The target is a YlxR family protein from Tessaracoccus.

Target sequence: MPQRRCIGCCQSDEQSSLVRLVRRDGVVIEATAPRLDGRGAYLHPECARIVLERKAIPRAFRGAEPSAELGHLLQAMSE

Starting nanobody binder, numbered sequentially along the chain: QVQLVETGGGLVQAGGSLRLSCVASGGTYSLYVVGWFRQAPGKERDFVAGINRSGSSTYYQDSVKGRFTISRDNAKNTVYLQMNSLKPEDTAVYYCKALLRSTSNRTRFPFVWGRGTLVTVSS

In silico complex, binder last:
């Protein structure tokens, strides 16, 4: 099972336990299933708050911001 | 195997209402974060509404604000989408997408899609 590092807590976990993000059309979207082509970044659902607070997504994607839809999901996950 | 099942779709005249339901089947998993999405023919799948675990925060696409209400009943492990004042442009296959958690906290399913339910709004 592939291991991936969470961009929130920086700890590794099985890829199947992580939310996958990719850059598409200039924004970052959630792409766990179906898996979309492209370099992925990963986070634990529990790390959503720190990912938002530390701006880990733009840092991981050369400044690309979350889509509005991903932003809503991240806010919901952070609560 | 865990699956999400949407129900409540159908044919309705413009101005009418439908209530969609989303439930997890196949285990002891809780619906955590849930979103409703829709895909009209020839279009990409679009976000409609979202709800956090407790139901205390809800999110809506602008075009459905005031007409659609997302809600949940955690005792029944079910999320609903109440769709009022339906318009022909709401015609689409509606999907729920949910973050699932095992009650043991040892198994995560970050996001799982449902199979979809067709909503057709006739003028």
């Amino acid at each position: 099972m592939p291991q991936r590092r969470c961009i929130g807590c920086c700890q590794s976990d099985e890829q199947s336990s992580l939310v996958r993000l990719v850059r598409r059309d200039g924004v970052v979207i959630e792409a766990t299933a179906p898996r979309l082509d492209g370099r992925g970044a990963y986070l634990h659902p529990e790390c959503a708050r720190i990912v938002l607070e530390r701006k880990a997504i733009p840092r991981a994607f050369r400044g690309a911001e979350p889509s509005a839809e991903l932003g809503h999901l991240l806010q919901a996950m952070s609560e | 195997q865990v699956q999400l099942v949407e129900t409540g779709g159908g044919l309705v005249q413009a101005g009418g209402s439908l209530r969609l339901s989303c439930v997890a089947s196949g285990g002891t998993y809780s619906l955590y974060v849930v979103g409703w999405f829709r895909q009209a023919p020839g279009k990409e799948r679009d976000f409609v509404a979202g709800i956090n675990r407790s139901g205390s925060s809800t999110y809506y696409q602008d075009s459905v604000k005031g007409r659609f209400t997302i809600s949940r009943d955690n005792a029944k492990n079910t999320v609903y989408l109440q769709m009022n004042s339906l318009k022909p442009e709401d015609t689409a296959v509606y999907y729920c997408k949910a973050l699932l958690r095992s009650t043991s906290n040892r198994t995560r399913f970050p996001f799982v899609w449902g199979r979809g339910t067709l909503v057709t709004v006739s003028s």

All structures and effects described here are predicted, and none rests on a binding measurement.

## Design 1: Y32N/R108S

The predicted outcome of Y32N/R108S is a more stable complex than the starting one. Binder position 32, in CDR1, has no steady contact either way. In CDR3, R108 grazes target S16 and S17, and serine also brushes P45. The clearer differences lie elsewhere: the binder's R53 backbone and S54 gain hydrogen bonds to target E79, while its F47 and Y59 lose some packing on the target's C-terminal helix. Neither change can be credited alone, and both are carried forward.

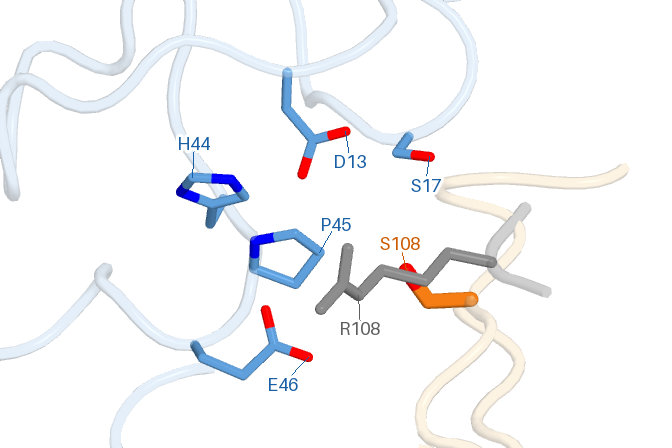
R108S near target S17 and P45, with the old side chain gray, the new one orange and target residues blue. Each close-up shows one of several predicted models, with close polar atoms joined by dashes; the text goes by what most predictions agree on, which may be fewer bonds.

## Design 2: V33A/N105S

Introducing V33A/N105S sharply lowers predicted affinity relative to design 1. In CDR1, alanine still packs on target A76 and M77, as valine does, and CDR3 position 105 has no steady contact before or after. The contacts do not explain the drop, though alanine may fill this hydrophobic spot less completely.

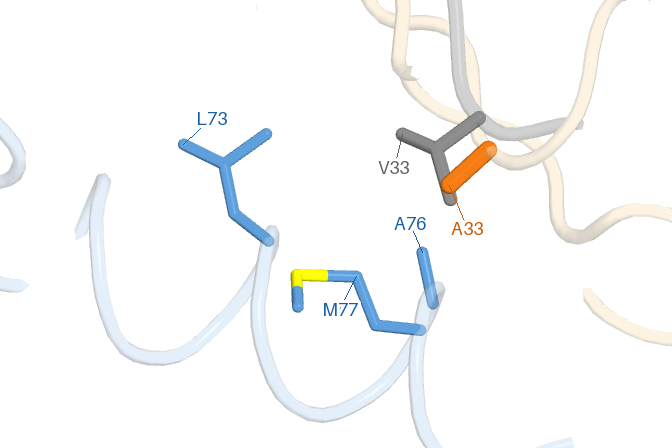
V33A beside target L73, A76 and M77.

## Design 3: Y59T/F111V

Following Y59T/F111V, modelled binding is severely impaired. In design 1, Y59 of CDR2 rests on target H72, and F111 of CDR3 lies against target V19, E30, L73 and M77. The variant has no reliable pose. Both aromatic rings give way to short, branched side chains, which plausibly leaves that surface poorly covered.

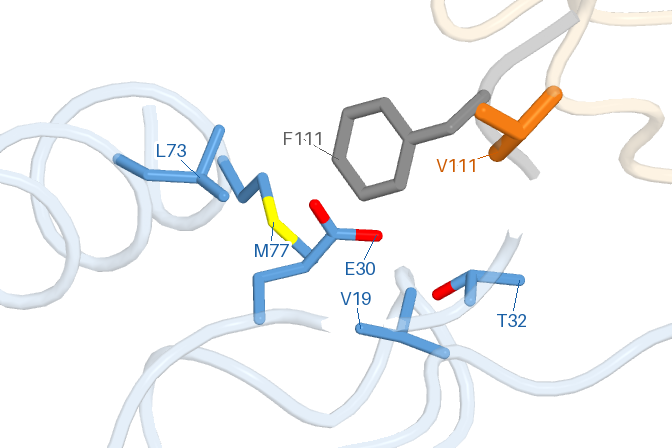
F111V on the earlier pose, near target V19, E30, L73 and M77.

## Design 4: V33I/N52R

V33I/N52R is predicted to perform far worse than the best design so far. Binder V33 and N52, the latter in CDR2, both pack on target A76, with N52 also meeting E79. Arginine might seem a natural partner for that glutamate, but the variant cannot be placed with confidence. Enlarging both residues may crowd the end of the target helix.

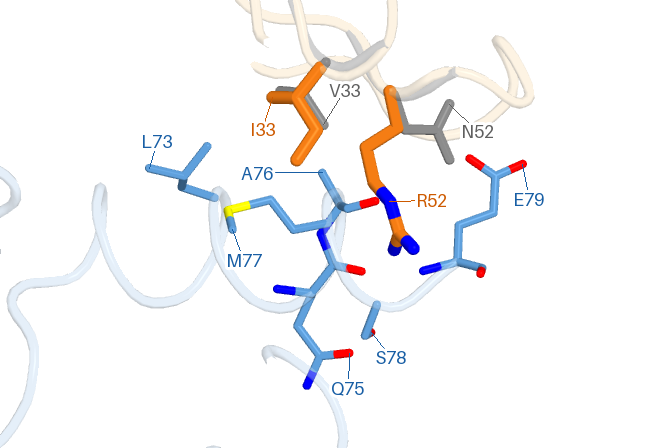
V33I/N52R on the earlier pose, near target A76, M77 and E79.

## Design 5: N52K/S54T

N52K/S54T greatly destabilizes the modelled complex. Binder N52 and S54 sit against target E79 in design 1, with S54 hydrogen bonding through both backbone and side chain. No dependable pose emerges for the variant. Threonine keeps the hydroxyl, but its extra methyl or the long lysine could disturb a closely fitted loop.

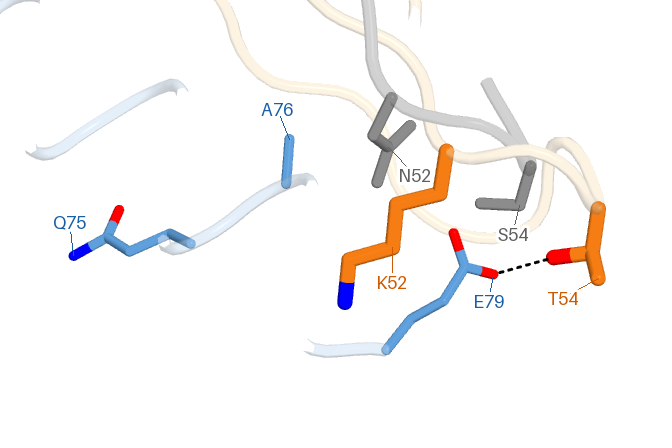
N52K/S54T near target Q75, A76 and E79.

## Design 6: S57R

Introducing S57R leaves predicted affinity about the same. In CDR2, S57 has no steady contact, whereas arginine packs on target E79 and approaches the like-charged R49. The pose shifts: binder F37 gains target L73, F47 moves from E69 to H72, and Y59 trades H72 for a hydrogen bond to the Q75 backbone. Gains and losses appear to cancel, and design 1 remains the best so far.

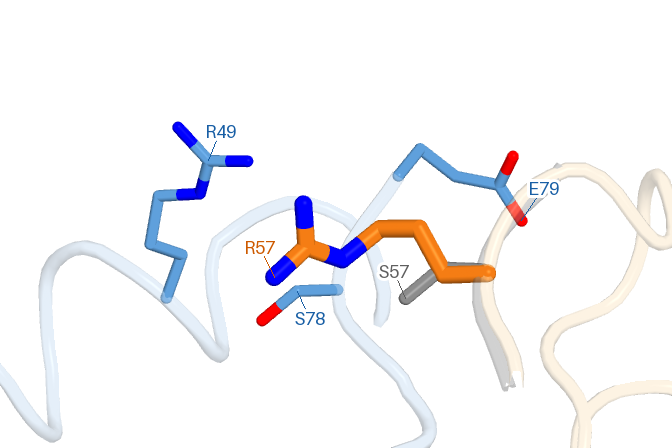
S57R near target R49, S78 and E79, with the old binder laid onto the new pose.

## Design 7: N52K/P110Q

Following N52K/P110Q, predicted binding is much weaker. Binder N52 normally meets target A76 and E79, while P110 in CDR3 packs on target S16, S17 and L18. Where the variant would sit is uncertain. Lysine may again be too long, and losing proline may loosen CDR3, but the effects cannot be separated.

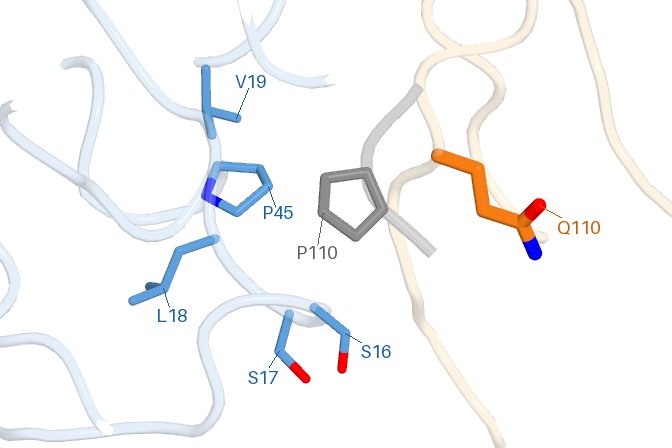
P110Q near target S16, S17 and L18.

## Design 8: V33L/Y59H

V33L/Y59H is expected to fare far worse than the best design so far. Binder L33 keeps valine's contacts with target A76 and M77, and H59 replaces tyrosine's packing on target H72 with hydrogen bonds to H72 and Q75. However, the backbones of binder R53 and S54 lose their hydrogen bonds to target E79. The differently shaped leucine may displace CDR2, although histidine could also contribute.

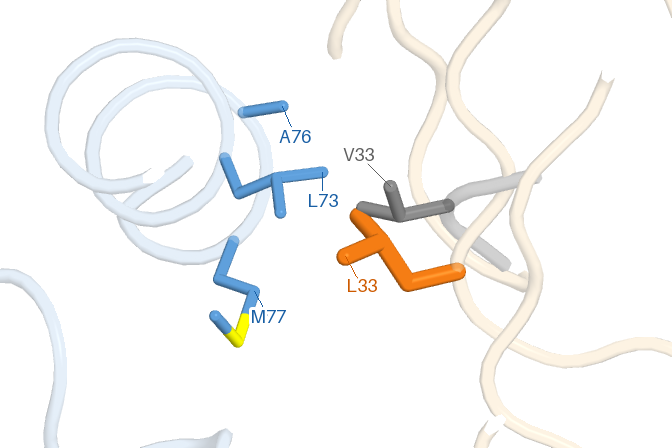
V33L beside target L73, A76 and M77.

## Design 9: V33I

On its own, V33I destabilizes the predicted complex. Isoleucine retains target A76 and M77 and adds L73, yet binder R53 and S54 lose their hydrogen bonds to target E79. Extra hydrophobic contact apparently fails to pay for disturbing CDR2. With the alanine and leucine variants, this suggests valine is the best fit of those tried.

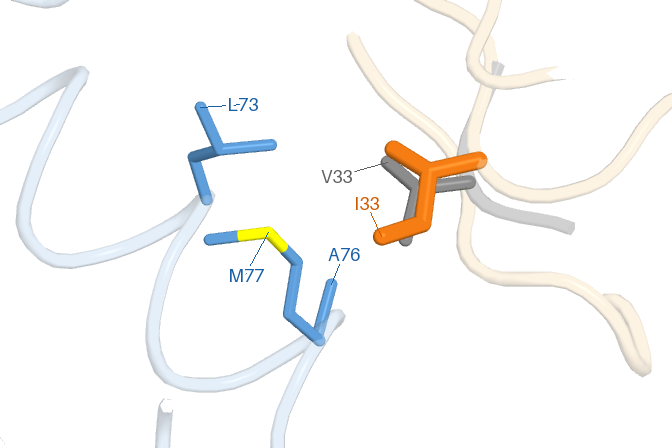
V33I beside target L73, A76 and M77.

## Design 10: Y59F/P110Q

Introducing Y59F/P110Q decreases predicted affinity. The pose shifts, and binder F59 packs on target Q75 and A76 instead of H72. Q110 gives up proline's packing on target S16 through L18, which the neighboring F109 partly takes over. Binder S57 gains a hydrogen bond to target E79, but R53 and S54 lose theirs, so the rearrangement seems a poor exchange.

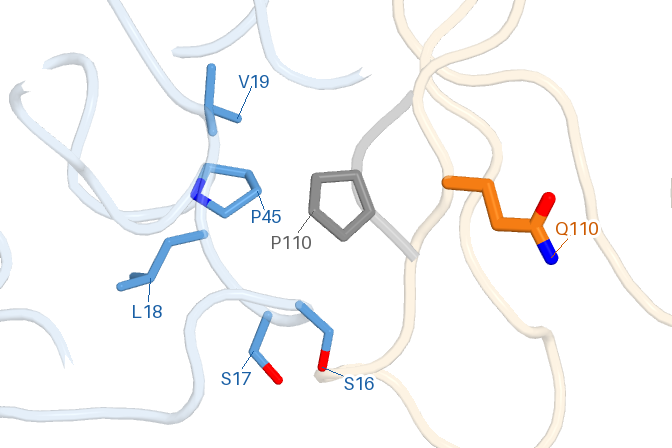
P110Q beside target S16, S17 and L18.

## Design 11: P110D/F111S

Following P110D/F111S, computed binding falls steeply, and no trustworthy pose remains. In design 1, these adjacent CDR3 residues cover a largely hydrophobic target surface that includes L18, V19, L73 and M77. Aspartate and serine are poorly suited to covering it, and the new negative charge may also be unwelcome near target E30.

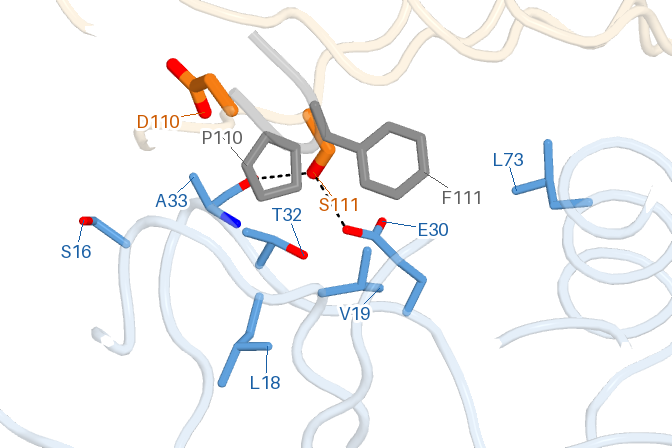
P110D/F111S near target L18, V19, E30 and L73.

## Design 12: L99Y

The L99Y variant is predicted to perform far worse than the best design so far. In CDR3, tyrosine packs on target P45 just as leucine does, but the hydrogen bonds from binder R53 and S54 to target E79 disappear. The larger ring may keep the binder from seating fully. Design 9 loses the same bonds at less cost, so they are probably only part of the explanation.

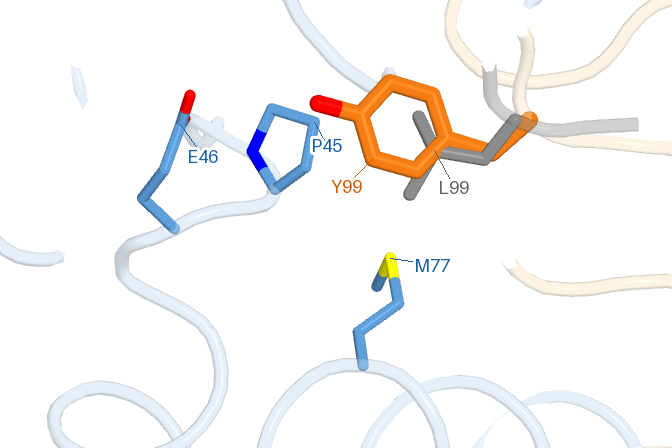
L99Y near target P45, E46 and M77.

## Design 13: N52Q/F111I

N52Q/F111I strongly destabilizes the predicted complex, leaving its pose unresolved. Both changes look conservative. Yet glutamine lengthens the binder side chain that meets target A76 and E79, and isoleucine lacks the flat ring that spans target V19, L73 and M77. Shape may matter as much as chemical class at either site.

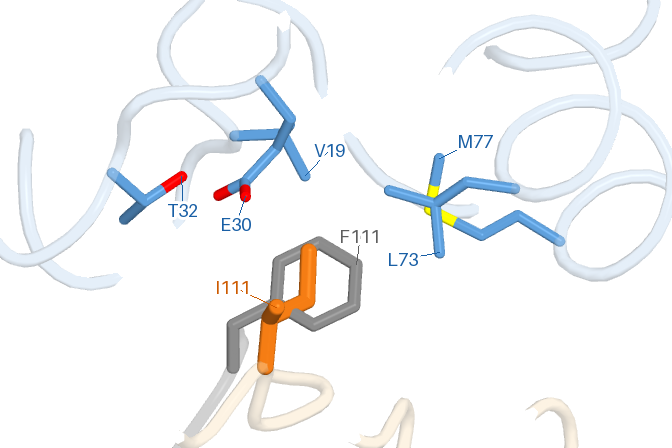
F111I near target V19, E30, L73 and M77.

## Design 14: Y59V/R101Q

Introducing Y59V/R101Q lowers modelled affinity. In a shifted pose, binder V59 packs on target Q75 and A76 instead of H72. In CDR3, R101 forms a salt bridge with target E46, whereas neutral glutamine has no steady contact. Binder K97 gains a salt bridge to target E69, but the R53 backbone lets go of E79. Losing the E46 pairing is a plausible cost, though it is not isolated here.

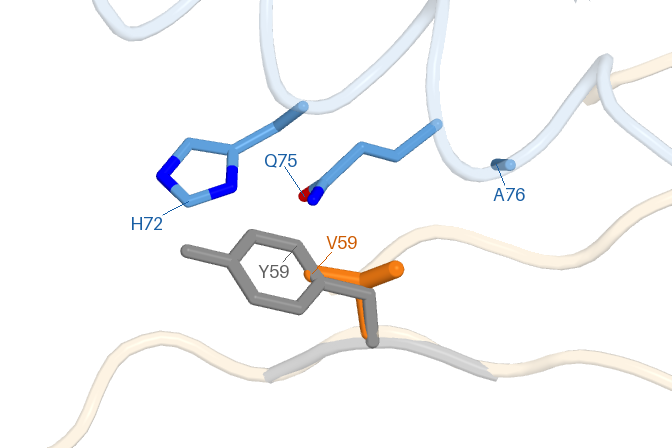
Y59V near target H72, Q75 and A76, with the old binder laid onto the new pose.

## Design 15: S54V/F111K

Following S54V/F111K, predicted binding is badly impaired, and the model settles on no clear pose. Valine removes the binder hydroxyl that bonds to target E79. Lysine could in principle pair with target E30, but it puts a charge where F111 covers hydrophobic V19, L73 and M77. Either mismatch could account for the loss.

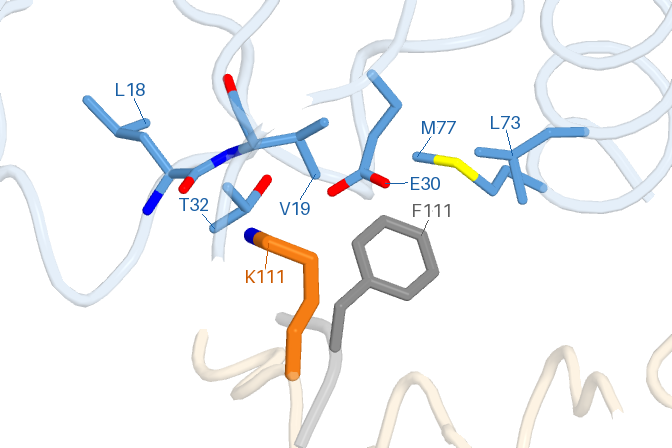
S54V/F111K's position 111 on the earlier pose, near target V19, E30, L73 and M77.

## Design 16: S57R/Y59R

S57R/Y59R is predicted to outperform the best design so far. Binder R57 only skims target R49 and S78, while R59 replaces tyrosine's packing on target H72 with hydrogen bonds to H72 and Q75, plus packing on Q75. As the pose shifts, binder F37, F47 and N52 gain target L73, H72 and M77 respectively, and K97 loses its salt bridge to E30.

Since S57R alone makes little difference, the gain probably comes from R59 or from the pair. Arginine's reach may suit this polar part of the helix, although histidine makes similar contacts in design 8, so those bonds alone guarantee nothing. Both changes are carried forward.

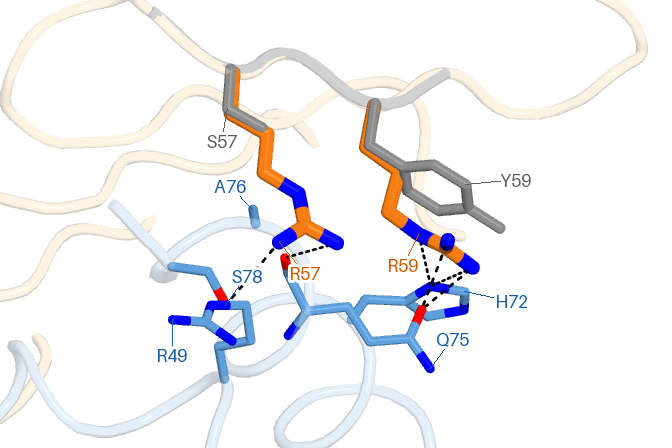
S57R/Y59R near target R49, H72, Q75 and S78, with the old binder laid onto the new pose.

## Design 17: G35Y/S54Y

G35Y/S54Y makes the computed complex far less stable than that of design 16. Binder G35, in CDR1, lies just within reach of target L73, and S54 hydrogen bonds to target E79. The variant yields no credible pose. Tyrosine probably needs more room than one or both of these small residues leave.

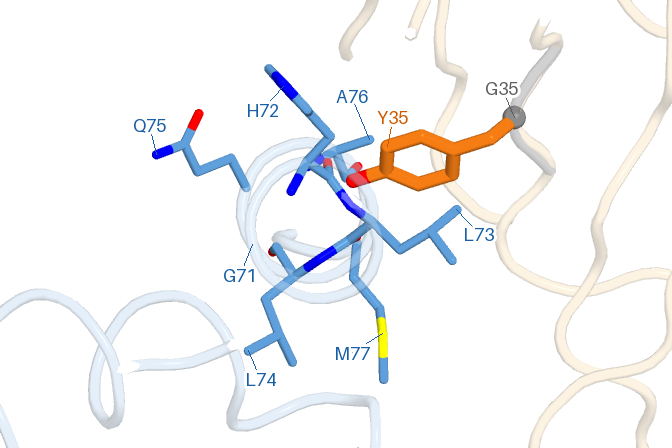
G35Y on the earlier pose, near target H72, L73 and A76.

## Design 18: S108L

Introducing S108L increases predicted affinity over design 16. Leucine keeps serine's backbone-to-backbone hydrogen bond with target S16 and adds packing on S17, L18, V19 and P45. The binder's R106 backbone also gains a hydrogen bond to target S17. Leucine appears to fill a mostly hydrophobic patch that serine leaves open, without sacrificing the existing bond. The change is carried forward.

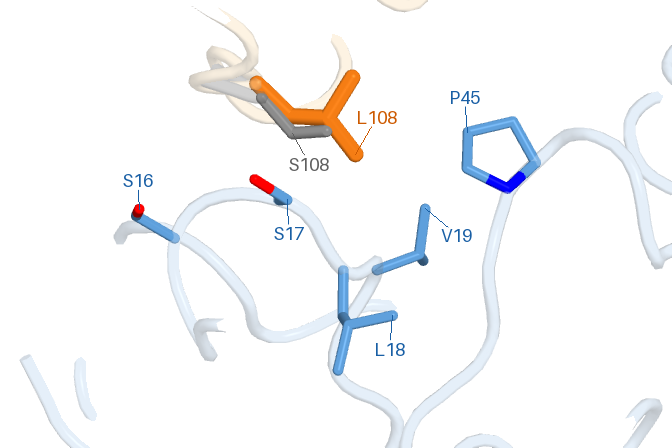
S108L beside target S16, S17, L18, V19 and P45.

## Design 19: L31I/P110Q

Following L31I/P110Q, modelled binding is far weaker than in design 18. Binder position 31, in CDR1, has no steady contact either way. P110 now packs on target A33, and glutamine loses that contact. The pose shifts, and although binder R57 gains a salt bridge to target E79, F37 and R59 lose their packing on L73 and Q75. Every P110Q variant fares poorly, which suggests proline helps shape CDR3, but each also carries another change.

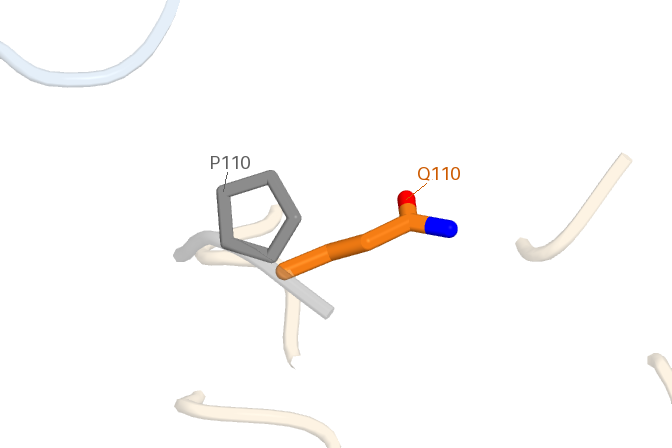
P110Q with the old binder laid onto the new pose and no target residue close enough to draw.

## What the target wants

The best design overall is design 18, which differs from the start by Y32N/S57R/Y59R/R108L. It is predicted to bind far better, with a confidently modelled interface.

Final sequence: QVQLVETGGGLVQAGGSLRLSCVASGGTYSLNVVGWFRQAPGKERDFVAGINRSGSRTRYQDSVKGRFTISRDNAKNTVYLQMNSLKPEDTAVYYCKALLRSTSNRTLFPFVWGRGTLVTVSS

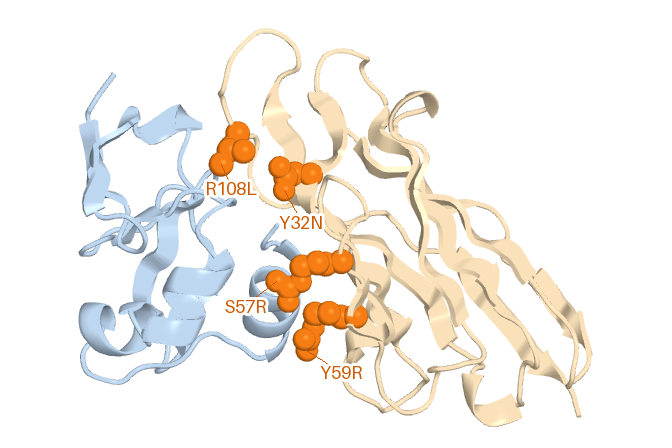
The final complex, with the target pale blue, the binder pale orange and side chains that differ from the start as orange spheres.

The predictions favor closely fitted hydrophobic side chains at the center: binder V33 on target A76 and M77, F111 on L73 and M77, and L99 and L108 on V19 and P45. Framework F37 and F47 support the helix contact at target L73 and H72, and proline is preferred at binder position 110.

Around that center, the models favor small polar residues at binder positions 52 and 54, which join the R53 backbone in holding target E79. They also favor a long hydrogen bond donor, R59, at target Q75, tested only together with R57. In the final model, binder K97, R101 and R106 form salt bridges with target E69, E46 and D13 respectively.

The predictions argue against resizing binder V33, enlarging L99, or disturbing the hydrogen bonds to target E79. They also disfavor bulk at binder positions 35, 52 and 54 and replacing P110 or F111, although that evidence comes only from paired changes. The clearest single predicted gain comes from covering an open hydrophobic patch while keeping the backbone hydrogen bond beside it.